# A nanobody against a DUF2158 domain-containing protein

The target was a DUF2158 domain-containing protein from Dyadobacter sp. CECT 9275.

Target sequence: MKVPNTFPRNYSNPEWCPIQIYRKGDTIVLKLNKYHVPLSPGAGNAMESEDHPILGKVILHFHPIANVVFVSLFGEVIRFNEDTCLN

Starting nanobody (numbered sequentially, like the target): QVQLQESGGGLEQPGGSLRLSCATSGVLKNILEEGWYRQAPGKQRELVATFLLGGETAYADFVEGRFTISRDNAKNTVYLQMNGLRPEDTAVYYCHALEFIYRGPRLVQYWGQGTQVTVSS

Modelled complex:
């Protein structure tokens, strides 16, 4: 599993609400708008949730070298790019 | 049933070139990533080069402009052109694809069996 080791991390997509990935204790959590969705290791290099009453099952995949994350929401997969300060 | 098959590995001299090919049999939908990983003895498997959803490419820093990933959509084949080979490039090179499966939903990884690249020291 290739999960970042520094948190929180913020990601955006122009057509969706931004997301934040953060750690609460030993648990990785996806924040989307008002929703906070706990994630656990899934198949391969993915993190996944239990079925959320509103969002359904959420799958999250961190790219190993690009600053992007793929997130499943409502049966679609959305690419989010990491928000980073310019150097 | 989707299978990935690598070819083109072999033995080269430092500074030499190889072109790896990865042919895909079957149909992949909703591909998030496809490209190449490598694993040297005693090391973890590491990404070399990849296409991302949307067509953007990404390369590991160690590539240093020496390798180029490309794709022939008509042949369902992804290539890795490897130039300026060094002894530290010696590894098994794996073709990789990441597919999103709508039903479930779930992510599925596909791996080839690997092709050995050896660069003499």
């Amino acid at each position: 599993m290739k999960v970042p080791n520094t948190f929180p991390r913020n990601y955006s997509n122009p057509e969706w609400c931004p997301i934040q990935i953060y750690r609460k204790g030993d648990t990785i959590v996806l924040k989307l708008n008002k929703y906070h969705v706990p994630l656990s290791p899934g198949a391969g290099n993915a993190m996944e949730s239990e079925d959320h009453p509103i969002l359904g099952k959420v799958i999250l995949h961190f790219h190993p070298i690009a600053n992007v994350v793929f997130v499943s929401l409502f049966g679609e997969v959305i690419r989010f790019n990491e928000d980073t300060c310019l150097n | 049933q989707v299978q990935l098959q690598e070819s083109g590995g072999g033995l080269e001299q430092p500074g030499g070139s190889l072109r790896l090919s990865c042919a895909t049999s079957g149909v992949l939908k909703n591909i998030l990533e496809e490209g190449w990983y490598r694993q040297a003895p005693g090391k973890q498997r590491e990404l070399v080069a990849t296409f991302l959803l949307g067509g953007e490419t990404a390369y590991a820093d160690f590539v240093e402009g020496r390798f180029t990933i490309s794709r022939d959509n008509a042949k369902n084949t992804v290539y890795l052109q490897m130039n300026g080979l060094r002894p530290e490039d010696t590894a098994v090179y794996y073709c990789h694809a990441l597919e999103f499966i709508y039903r479930g939903p779930r992510l599925v990884q596909y791996w080839g069996q690997g092709t050995q690249v050896t660069v003499s020291s």

All structures and effects described here were predicted by a model, and none was tested by experiment.

## CDR3 and the target's central strands

The first mutant combined T50->E in CDR2 with L98->F in CDR3, and it was a poorer predicted binder than the starting nanobody. Originally, binder T50 had just grazed target H63, while binder L98 rested against target H61. The mutant could not be placed reliably, so its contacts were unknown. A charge or a bulky ring may have fitted badly near these histidines, but the pair did not reveal which. The starting design remained the parent sequence.

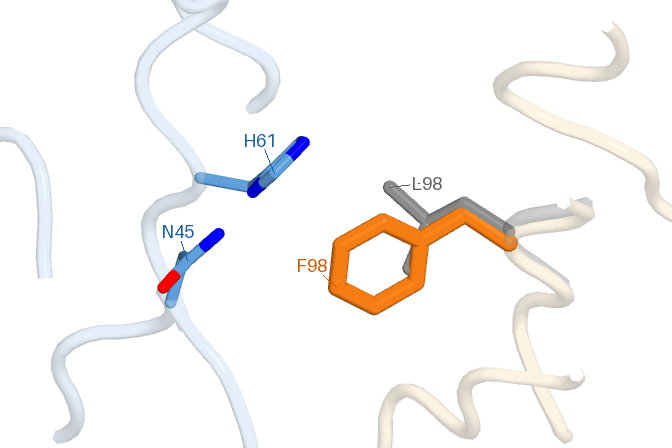
The L98->F site near target N45 and H61, with the old side chain in gray, the new one in orange and target residues in blue. Each close-up shows one of several predicted models, with close polar atoms joined by dashes; a bond that most other predictions lack is treated as absent in the text.

With Y102->K in CDR3, the modelled interaction got stronger. The tyrosine had lain against G75, in a target loop, whereas the lysine only brushed G75 and its neighbor E76. Binder F100 also gained contact with E76. A positive charge near that glutamate was a plausible advantage, although no salt bridge appeared in this model. K102 entered the parent sequence.

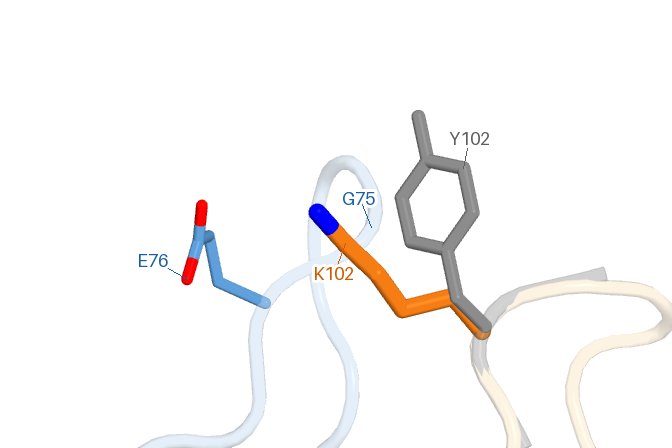
Y102->K beside target G75 and E76.

The pair L53->F and L107->R scored far below the parent sequence. In CDR2, L53 had leaned on target F70 and made a backbone hydrogen bond to target R79. In CDR3, L107 had covered target I59 and H61. No dependable pose emerged for the mutant. Arginine may have suited the largely nonpolar surface around I59 poorly, or phenylalanine may have crowded F70. Neither edit was kept.

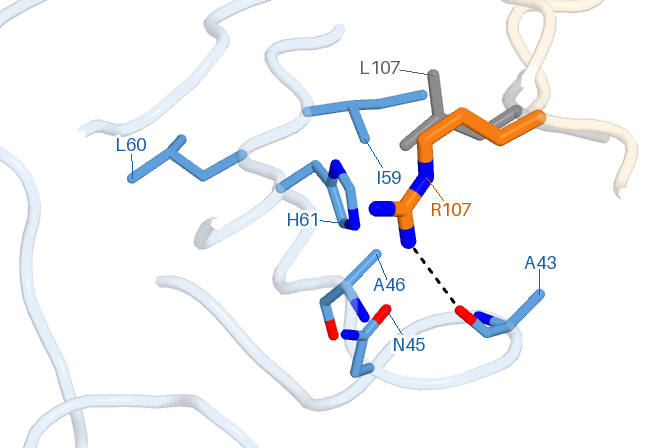
L107->R among target A43, N45, A46, I59, L60 and H61.

G104->L left predicted binding essentially unchanged. This CDR3 glycine had made only glancing contact with target K57, and the leucine found no lasting partner. The added hydrophobic surface apparently had nothing to bury itself against, and glycine stayed.

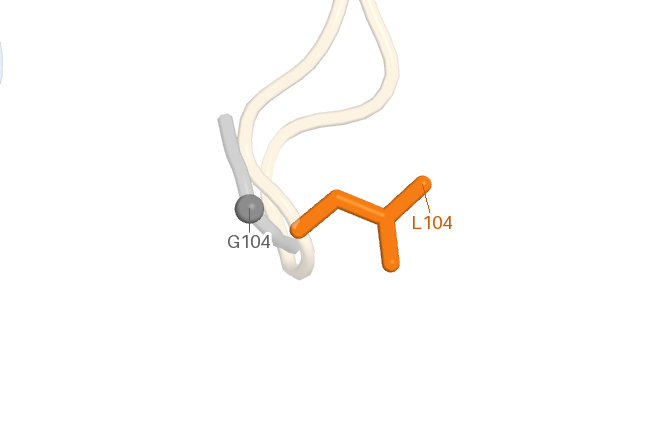
G104->L, with no target residue close enough to be drawn.

The L107->I mutant performed on a par with the parent sequence in silico. Isoleucine covered target I59 and H61 as leucine had, suggesting that either branched aliphatic side chain suited the site. Nearby, binder E33 exchanged its packing against target H63 for a hydrogen bond, without evident benefit. The edit was not carried forward.

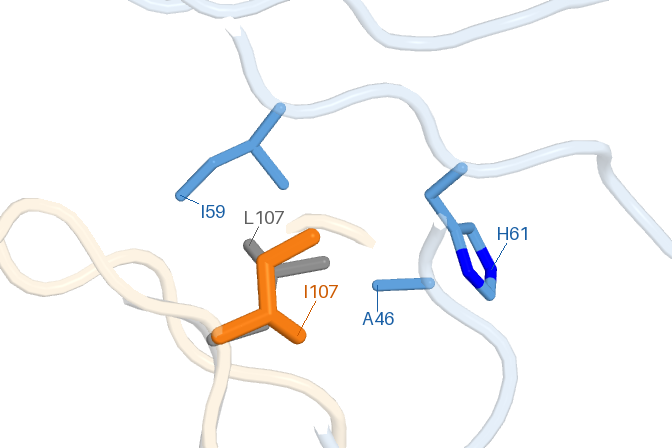
L107->I near target A46, I59 and H61.

On its own, L98->F also scored about level with the parent sequence. The ring took over leucine's contact with target H61, and binder E33 again switched to hydrogen bonding with target H63. Because phenylalanine was tolerated, T50->E became the likelier cause of the first mutant's decline, although the background now differed at position 102. L98 was retained.

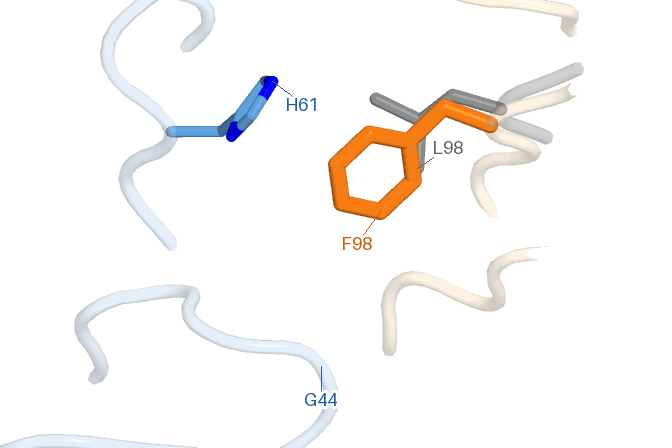
L98->F beside target G44 and H61.

## CDR2 and the surface around target F70 and R79

Together, L52->F and P105->N made no appreciable difference to the modelled interaction. Binder L52 had contacted target H63, and phenylalanine extended that contact to A66 and F70. Binder P105 had rested on target K57 and I59, whereas asparagine hydrogen bonded to the backbones of K57 and G75 and lay against S72.

Elsewhere, binder T50 gained a hydrogen bond to target H63, L98 reached target F70, and L107 reached target S72. However, binder E33 lost its hydrogen bond to target H61 and its packing against H63, and binder L53 left target F70. Gains and losses seemed to cancel, and the parent sequence stood.

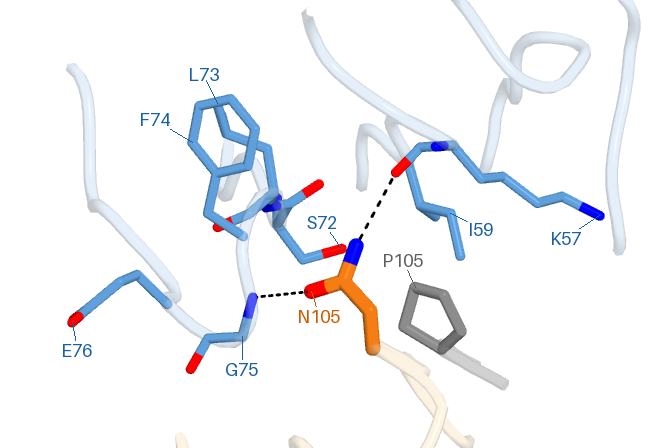
P105->N with target K57, I59, S72, L73, F74, G75 and E76.

A mutant carrying N30->I in CDR1 and L53->R in CDR2 outperformed the parent sequence in silico. N30 had lacked a consistent partner, and isoleucine made slight contact with target V77. R53 preserved both the contact with target F70 and the backbone hydrogen bond to target R79, probably because arginine's aliphatic stem could stand in for leucine. Binder L52 additionally reached target V68. These small shifts did not clearly explain the gain or assign it to one edit. Both were carried forward.

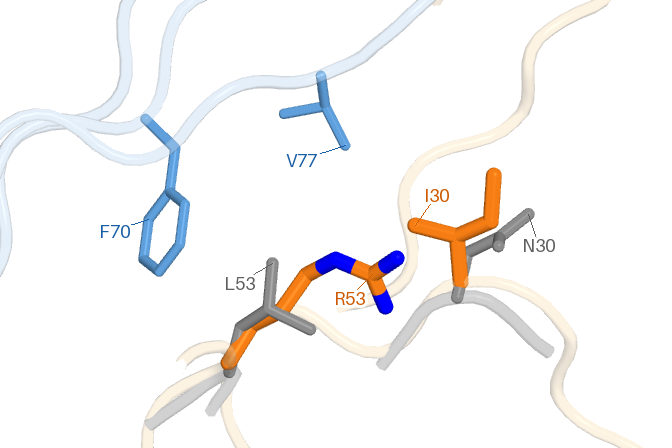
L53->R and N30->I near target F70 and V77.

E56->D in CDR2 gave a better predicted binder. The glutamate had both lain against target R79 and formed a salt bridge with it, and aspartate kept only the salt bridge. Being one methylene shorter, it may have held the charge pair with less flexibility to give up. D56 joined the parent sequence.

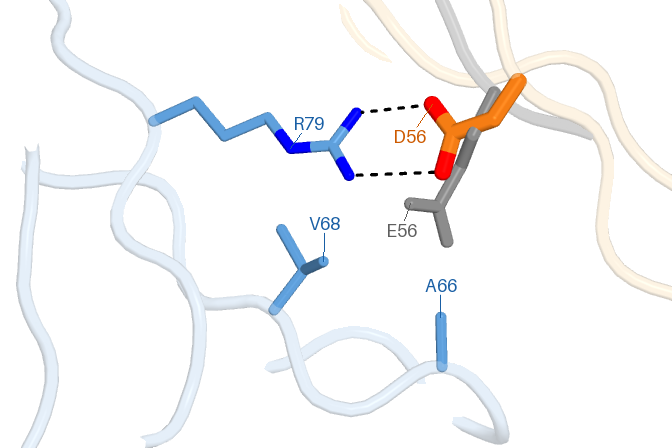
E56->D with target A66, V68 and R79.

## The CDR3 loop and its CDR2 neighbors

R106->G made the modelled interaction much weaker. Both arginine and glycine barely reached target I59, so the direct contact explained little. The adjacent binder residue P105, however, lost its hold on target K57 and I59, while binder F100 gained contact with target G75. Removing the side chain may have let CDR3 relax into a less suitable shape. The arginine was kept.

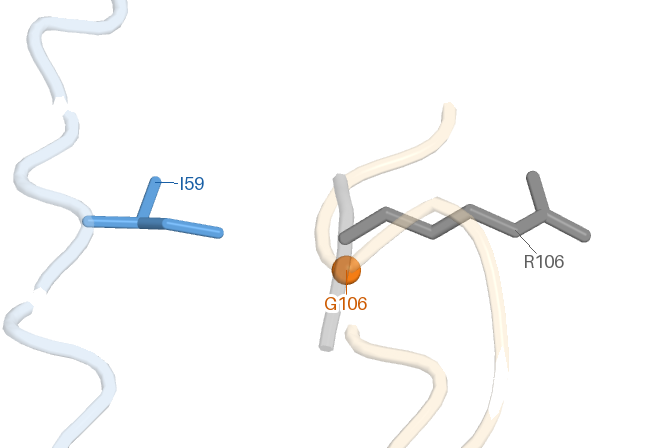
R106->G beside target I59.

The combination of L52->I and P105->V was expected to be a stronger binder than the parent sequence. By this stage binder L52 touched target H63 and F70, and isoleucine did the same. Valine preserved proline's packing against target K57 and I59 and added a backbone hydrogen bond to K57. Unlike proline, valine has a backbone NH to donate, so it may have gained a polar bond without sacrificing nonpolar contact. The edits were not separated, and both were adopted.

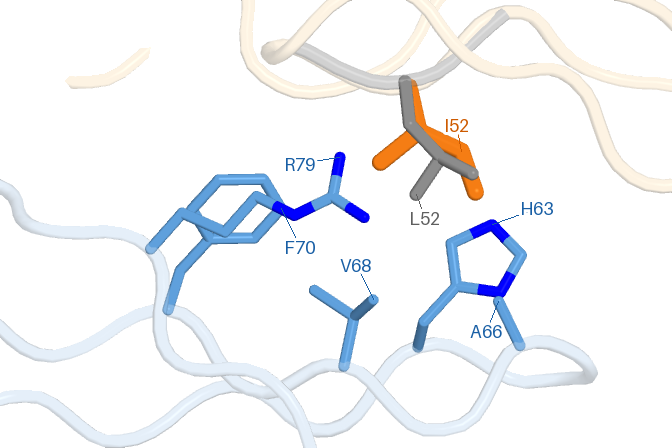
L52->I among target H63, A66, V68, F70 and R79.

D56->Y together with F100->N underperformed by a wide margin in silico. Binder D56 had supplied the salt bridge to target R79, and binder F100 had spread across target S72, G75, E76 and V77. The mutant's position on the target was uncertain. Losing the charge, the broad aromatic surface or both could have accounted for the result, and the parent sequence was left as it was.

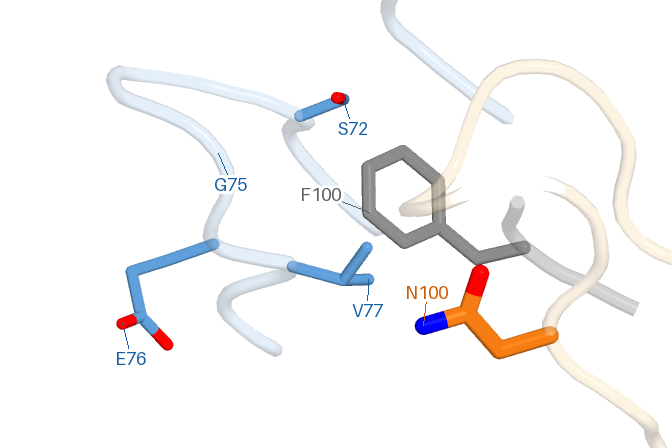
F100->N near target S72, G75, E76 and V77.

The R106->I mutant was a far poorer predicted binder. Isoleucine lost even arginine's faint contact with target I59, and the surrounding interface shifted. Binder I30 settled against target V77, F100 reached target I59, and G104 made a backbone hydrogen bond to target S72. Meanwhile, binder L32 left target V77, F100 left target E76, and K102 lost the salt bridge it had by then formed with E76. Since both glycine and isoleucine disturbed other residues' contacts, R106 probably helped to organize the loop. It stayed in place.

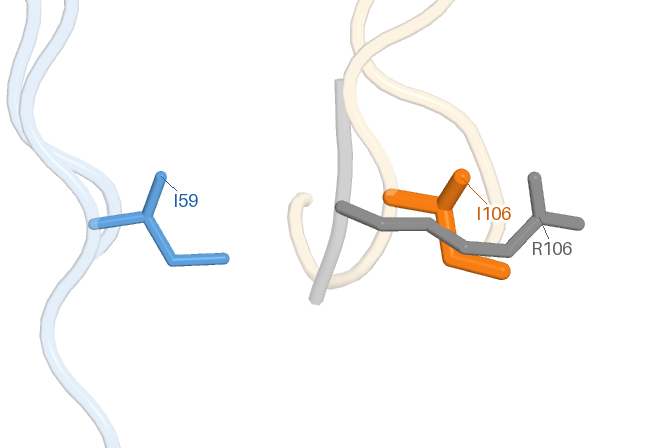
R106->I beside target I59.

Three CDR3 edits, F100->Y, L107->I and Q109->H, together scored above the parent sequence. Y100 kept the ring's contacts with target S72, E76 and V77, added I59, and hydrogen bonded to the backbone of G75, against which phenylalanine had only rested. Binder residue 107 kept target H61 but traded I59 for G44 and A46. Binder Q109 had skimmed target G44 and N45, whereas histidine lay against G44 and hydrogen bonded to its backbone. Binder G104 also gained a backbone hydrogen bond to target K57.

L107->I had been neutral in an earlier background, which suggested that the new hydrogen bonds mattered, although no single edit could be credited. All three passed into the parent sequence.

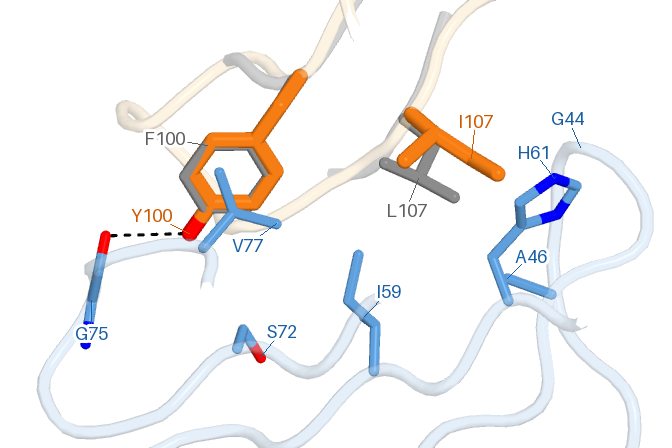
F100->Y and L107->I with target G44, A46, I59, H61, S72, G75 and V77.

After K102->R, the modelled interaction was about as strong as before. Arginine formed the same salt bridge to target E76 as lysine, so the positive charge appeared to matter more than the group carrying it. Lysine was retained.

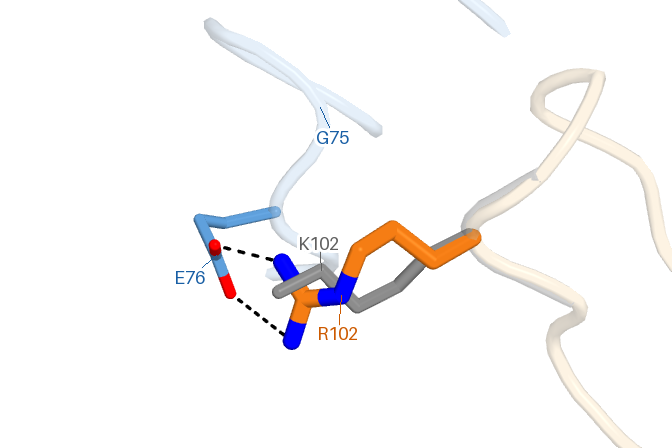
K102->R beside target G75 and E76.

A mutant with I52->N and D56->I was expected to be a much weaker binder. In the parent sequence, I52 had nestled against target H63 and F70, and D56 had paired with target R79. The mutant yielded no trustworthy pose. It put a polar amide at a packing site and a hydrocarbon at a charged one, and either mismatch could have been responsible. Both edits were discarded.

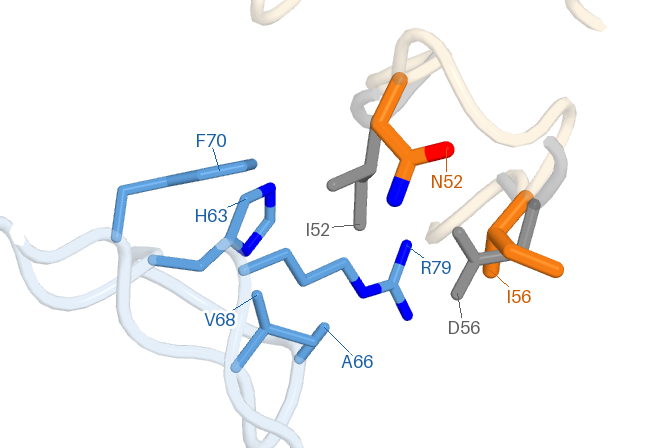
I52->N and D56->I, overlaid on the parent sequence's pose, with target H63, A66, V68, F70 and R79.

## The interface as a whole

The best design carried N30->I, L52->I, L53->R, E56->D, F100->Y, Y102->K, P105->V, L107->I and Q109->H. It was a far better predicted binder than the starting nanobody, and its interface was modelled with confidence.

Final nanobody: QVQLQESGGGLEQPGGSLRLSCATSGVLKIILEEGWYRQAPGKQRELVATFIRGGDTAYADFVEGRFTISRDNAKNTVYLQMNGLRPEDTAVYYCHALEYIKRGVRIVHYWGQGTQVTVSS

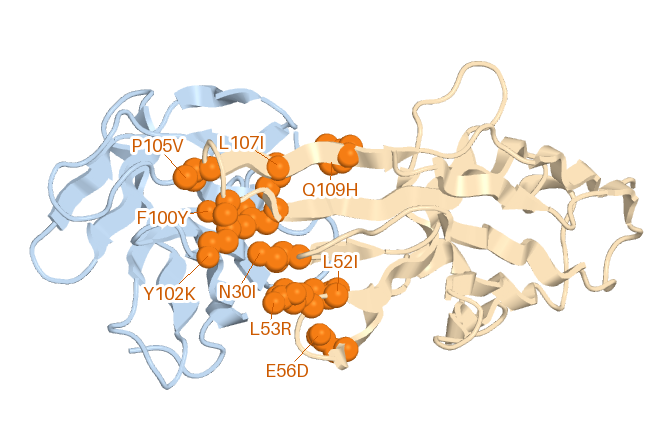
The final complex, with the target in pale blue, the binder in pale orange and side chains that differ from the start as orange spheres.

The predictions favored nonpolar packing across the target's strands, flanked by complementary charges. Binder L32, I52 and R53 gathered around target F70, while L98 and I107 covered target H61. Binder E33 hydrogen bonded to H61, and L47 and A58 met target I65, although those three binder positions were never varied. For the charges, the models preferred an acid at binder position 56, aspartate over glutamate, opposite target R79, and lysine or arginine at 102 opposite target E76.

In CDR3, the favored design had an aromatic residue at 100 and branched aliphatic residues at 105 and 107. It also made hydrogen bonds from Y100 to target G75, from G104 and V105 to target K57, and from H109 to target G44. Extra bulk at 98 or 104 brought no predicted benefit.

The clearest change to avoid was replacing binder R106, despite its slight contact with the target. On the less direct evidence of paired edits, the predictions also argued against removing the acid at 56, putting asparagine at 52 or 100, introducing glutamate at 50, and combining phenylalanine at 53 with arginine at 107.